A phenylalanine stands out from the β-sheet of dynein light chain Tctex-type 1, marking a site made of several strands and a neighbouring helix. This bird protein is the target for an 83-residue minibinder. Every structure here is computed, and every verdict on binding is drawn from those models, with nothing measured.

Target sequence: MEDFHPHNDEMIFNADEAHNIVKECIESVLGKADYNHNKVNQWTAAIVEQSLTHLVKLGKTYKYIVTCAVMQRSGAGLHTASSCFWDTTTDGTCTVRWENRTMNCIVNVFAVAIIL

Starting binder: MSEKELKEYTELGKQAEIESFNEILGKDGIRVKDIELELEEMKDKNGEPWMYKATMVDIIFEEGQSADISMNVYFKFGKLPHN

Structure prediction before any mutation:
Amino acid sequence: MEDFHPHNDEMIFNADEAHNIVKECIESVLGKADYNHNKVNQWTAAIVEQSLTHLVKLGKTYKYIVTCAVMQRSGAGLHTASSCFWDTTTDGTCTVRWENRTMNCIVNVFAVAIIL
Amino acid sequence: MSEKELKEYTELGKQAEIESFNEILGKDGIRVKDIELELEEMKDKNGEPWMYKATMVDIIFEEGQSADISMNVYFKFGKLPHN
């Protein structure tokens, strides 16, 4: 018997890869920035576009929904911090939270499997 | 992508962002009830449909509330090239 179909584990959503992709995208766009209301639209667009592009390059059979919000922090931050957690349960939802002294960034990734 | 499918995924992304907003802002007693989105279809270099961009045009807080935040939410839907 010949096995001509790929193993499904090659198409599994890897939370660590997605986390690193999204974190790097956030840091690439926001890592040296202070909150600027006039740039938020550019920043969120760039983060989503970069995240989506890199996620699609993983070659998985997923549709991705990527959302990004950037919020100004009203208090004084002491230094840049990031915290990332993944909820990879049944929905394939991954939430990345990032913050620095002046802003919060939240990226949500929904990975929806495509049945071929 | 069908119009029903687009609406479904847009709502899914909206609710995920509202939950995230409320997790952060809830510590300050602020609650987001809804966001209003405007969808734009984006095309690739060949003029073919590629993805959708959702821009937040309004954010609706629970009655009488507001926050000192400026934010924009984009929802983009990626398609695999195979189809």

The binder meets the target mainly through its first helix and third strand. Each step makes one or two swaps in the template, meaning the best design so far.

Is the pair Y74→A and K76→F, in the binder's third strand, a downgrade from the start? No, it is a predicted upgrade and becomes the template. K76 gives up a salt bridge to target E49, while F76 settles against the target's hydrophobic L52, V56 and Y64. A74 keeps target V48 but loses the tyrosine's other helix contacts. The strand also slides by two residues, so that position 74 replaces 76 as backbone partner of target V66. The new register may explain the gain, but neither swap earns the credit alone.

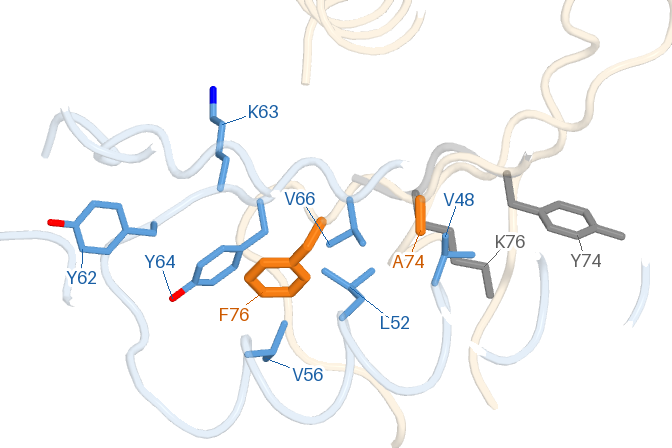
Y74→A and K76→F near target V48, L52, V56 and Y64, with the old binder laid onto the new pose, old side chains gray, new ones orange and target residues blue. Throughout, dashed lines are the polar contacts of just the one model drawn; a bond that most other predictions lack is treated as absent in the text.

If A74→Y and F76→Y were made, would binding suffer? Yes, predicted binding suffers, and the template stays. Y74 adds a contact with target A45, but Y76 loses target V56 and Y64, and both positions lose their backbone hydrogen bonds. The added bulk probably disturbs strand pairing.

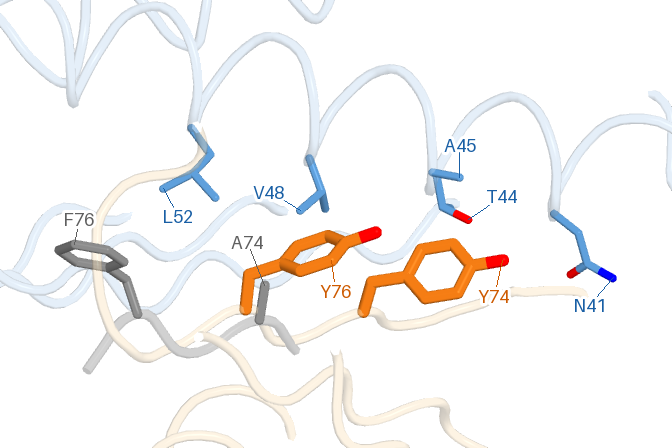
A74→Y and F76→Y near target A45, V48 and L52, with the old binder laid onto the new pose.

True or false: F76→H would boost affinity. False; predicted affinity stays about level, so F76 remains. Histidine still touches target L52 and V56, keeps the backbone pairing and adds a hydrogen bond to the backbone of target Y62. That bond may offset its less hydrophobic ring.

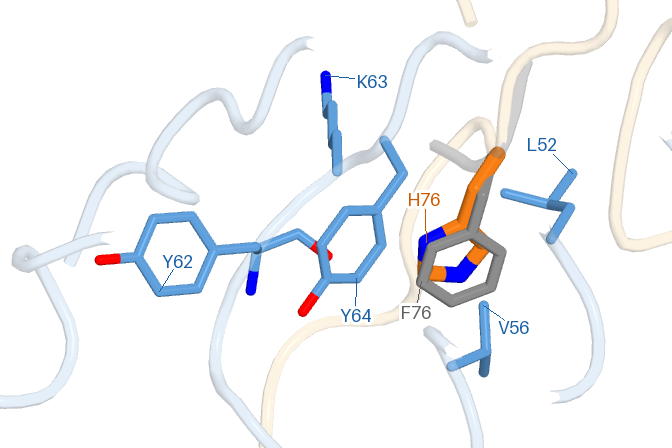
F76→H beside target L52, V56, Y62 and Y64.

Should G13→Y, in the binder's first helix, count as a downgrade? Yes, the models rank it lower, and it is dropped. Glycine only grazes the sheet, whereas tyrosine covers target I65, T67 and F110. However, binder E17 no longer rests against T67, suggesting that the ring crowds its neighbour.

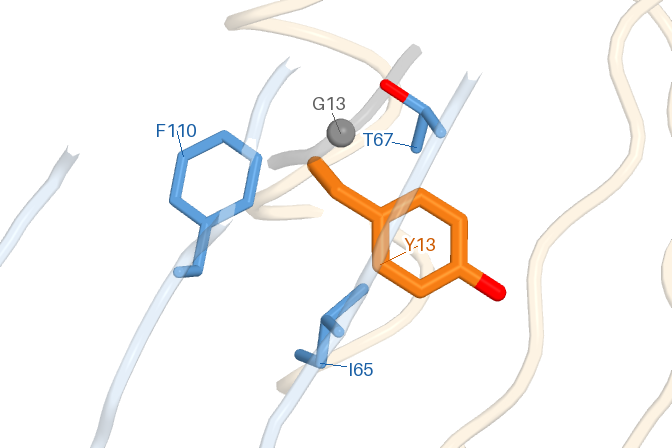
G13→Y over target I65, T67 and F110.

Would binding suffer with E5→H in the binder's helix and D68→S in its third strand? Yes, it is expected to, and neither is kept. In the template, E5 forms a salt bridge with target K63, and D68 hydrogen-bonds to target Y35 and H37. The variant cannot be placed reliably, so blaming either lost carboxylate is conjecture.

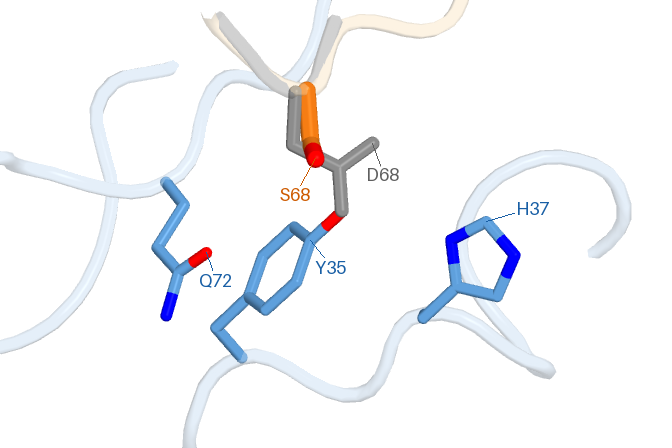
D68→S near target Y35, H37 and Q72.

True or false: S20→N in the helix, together with F76→L, would raise affinity. False; computed affinity is about the same, and the template stands. N20 keeps serine's contact with target I106 and adds hydrogen bonds to target R97 and N108. L76 still meets target L52 and V56 but no longer leans on Y64. The effects may cancel, or both may be small.

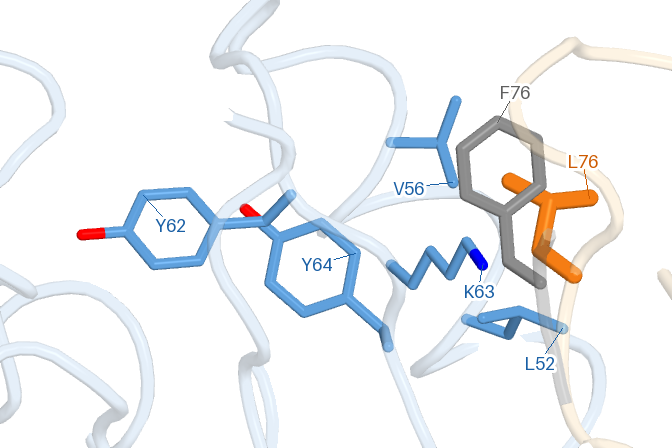
F76→L beside target L52, V56 and Y64.

Do V73→M in the third strand and G78→L in the following loop amount to a downgrade? No, they are a modelled upgrade, and both carry forward. Valine touches only target T67, while the longer methionine also reaches I65. L78 finds target I114, where glycine has no steady partner. Either added hydrophobic contact could help.

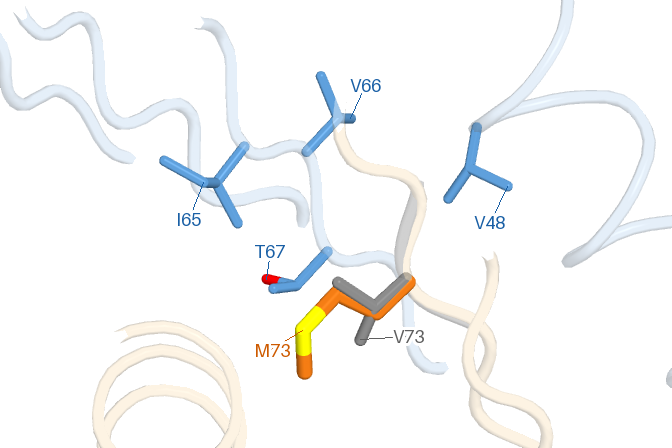
V73→M beside target I65 and T67.

If the strand took D68→L and I69→F, would binding suffer? Yes, predicted binding suffers badly, and both are discarded. Leucine cannot reproduce aspartate's hydrogen bonds to target Y35 and H37, and phenylalanine may be too large where I69 meets target M71. With no dependable pose for the variant, both explanations are tentative.

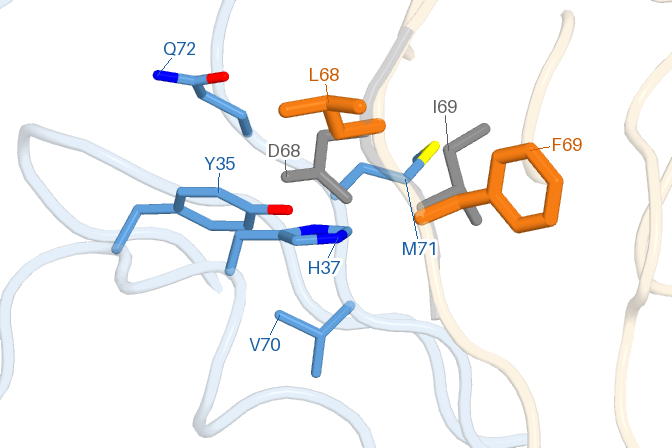
D68→L and I69→F near target Y35, H37, M71 and Q72.

True or false: F21→M in the helix would boost affinity. True; predicted affinity rises, and M21 joins the template. Methionine keeps the ring's contacts with target A69 and M71 but lets go of I106. Binder E17 gains a hydrogen bond to the backbone of target A69, so the slimmer side chain may give it room.

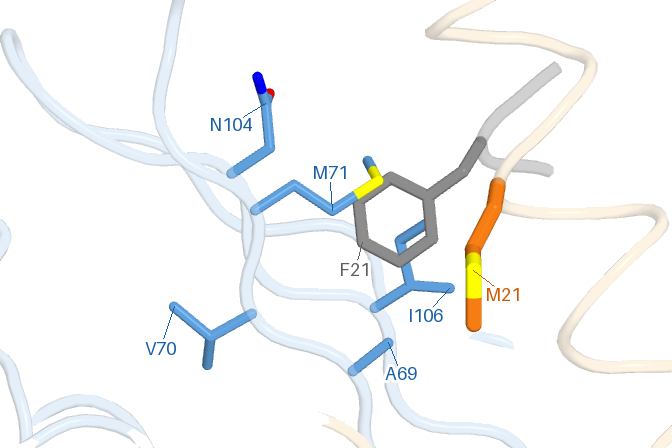
F21→M near target A69, M71 and I106.

Is a variant with E17→K in the helix and N72→E in the strand a downgrade? Yes, a large one in the models, so the template holds. K17 still hydrogen-bonds to target T67 and N108, but its backbone partner changes from target A69 to I106. E72 keeps the strand pairing and loses asparagine's contact with target T44. These modest changes hardly explain the drop, though the altered charges may be costly to bury.

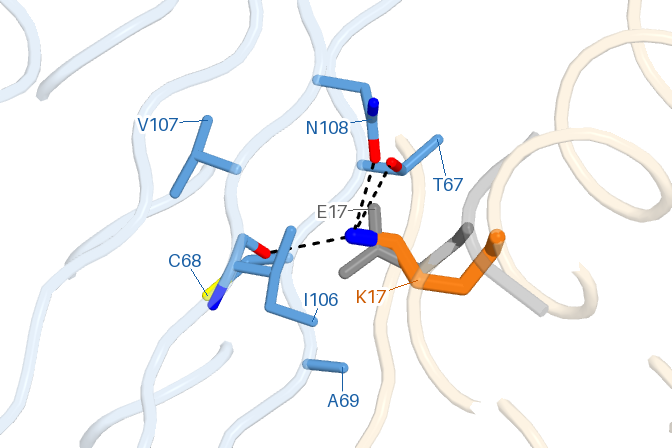
E17→K among target T67, A69, I106 and N108.

Would E17→D and L78→F hurt binding? Yes, computed binding weakens, and neither is adopted. D17 retains the hydrogen bonds to target T67 and N108 but loses C68, A69 and I106. F78 touches target I114 just as leucine does. Aspartate's shorter reach is the likelier cause, although this step does not isolate it.

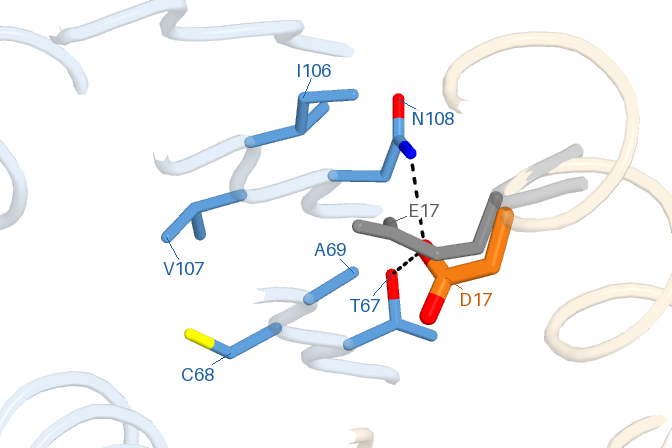
E17→D among target T67, A69, I106 and N108.

True or false: M71→Q in the binder's strand would increase affinity. False; modelled affinity falls, and methionine stays. Both side chains merely brush target T44, C68 and A69, but binder E17 loses its hydrogen bond to target N108. A polar amide here may unsettle the network around E17.

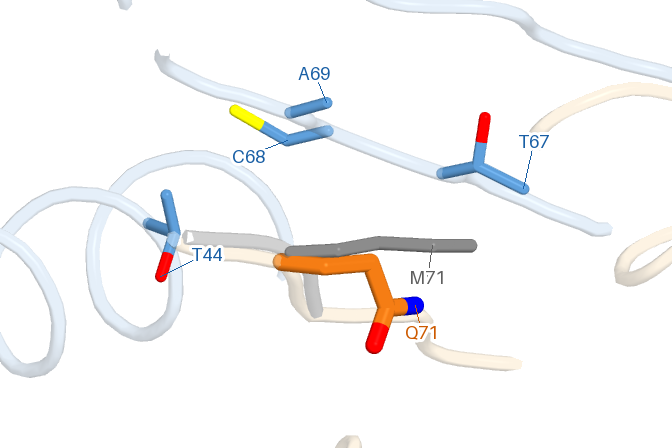
Binder M71→Q near target T44, T67, C68 and A69.

Should the strand swap F75→I be considered a downgrade? No, it is a predicted upgrade and enters the template. Both residues lie against target I65, and the gains appear nearby: binder Y9 meets target K63, binder M71 meets target T67, and binder N72 hydrogen-bonds to target T44. The smaller, β-branched isoleucine suits a strand and may help its neighbours settle.

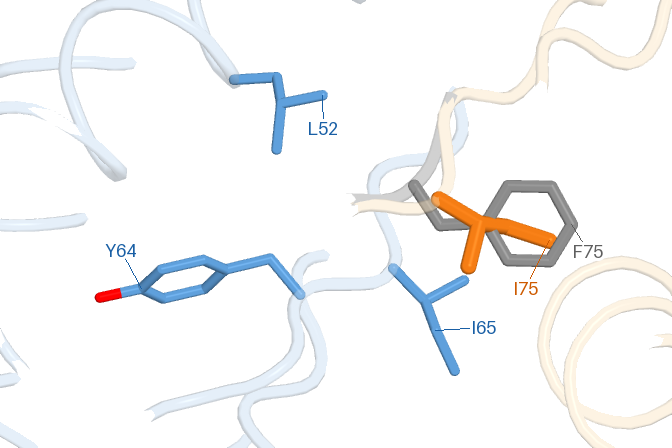
F75→I near target L52, Y64 and I65.

If M73→V were made, would binding suffer? Yes, it is predicted to, so M73 remains. Valine keeps target T67 but falls short of I65, while binder M71 loses target T67 and binder L78 loses target T61. This lone reversal shows that methionine contributes in its own right, probably through its reach.

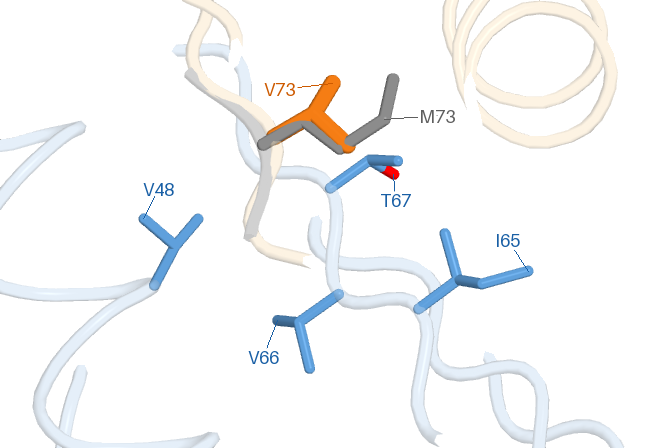
M73→V beside target I65 and T67.

True or false: the loop swaps F77→D and L78→G would boost affinity. True; expected affinity goes up, and both are kept. F77 scarcely meets target K63, whereas D77 forms a salt bridge with it. G78 gives up leucine's hold on target T61 and I114. The charge pair plausibly outweighs that loss, though glycine's flexibility could also help.

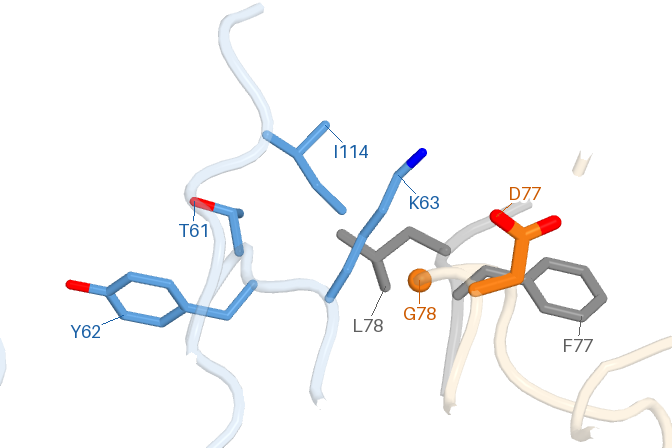
F77→D and L78→G near target T61, K63 and I114.

Are E17→Y and D77→E together a downgrade? Yes, a severe one by prediction, and the template is unchanged. Y17 touches only target A69 and makes none of glutamate's hydrogen bonds. E77 keeps its charge but loses the salt bridge to target K63, and binder D68 loses its backbone pairing with target Q72. Either swap could contribute to this widespread loosening.

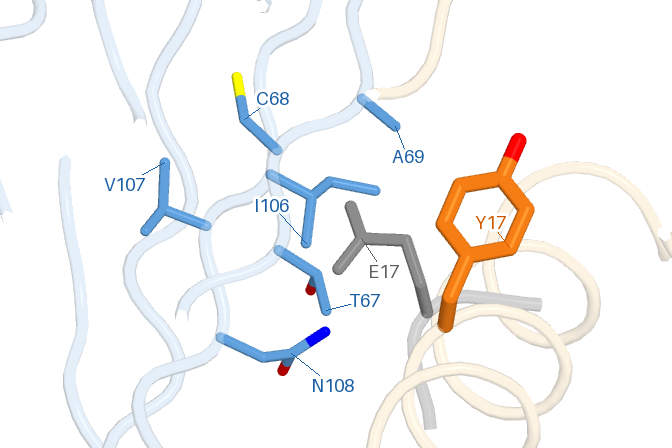
E17→Y among target T67, A69, I106 and N108.

The best design overall carries F21→M, V73→M, Y74→A, F75→I, K76→F and F77→D. It is predicted to bind far better than the start, with a confidently modelled interface.

Final binder: MSEKELKEYTELGKQAEIESMNEILGKDGIRVKDIELELEEMKDKNGEPWMYKATMVDIIFEEGQSADISMNMAIFDGKLPHN

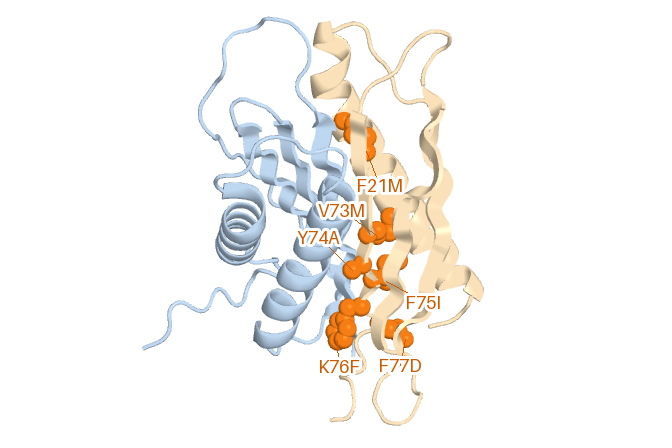
The final complex, with the target pale blue, the binder pale orange and side chains that differ from the start as orange spheres.

The predictions favor a binder strand whose positions 68, 70, 72, 74 and 76 pair with the backbone of target Q72, V70, C68, V66 and Y64. They prefer a small residue at 74 combined with phenylalanine at 76, facing target L52 and V56. Histidine at 76 does about as well, as does leucine alongside S20→N. Methionine suits binder positions 71 and 73, and isoleucine suits 75, near target I65 and T67.

On the binder's helix, the models favor glutamate at 17 to reach target T67, A69 and N108, with glycine at 13 and flexible methionine at 21. The best design also places binder D68 against target Y35 and H37, and binder E5 and D77 against target K63. The predictions argue against bulk at 13, a polar amide at 71 and paired tyrosines at 74 and 76. Replacing E17 or D68 also looks risky: every such variant ranks lower, although each carries a second swap.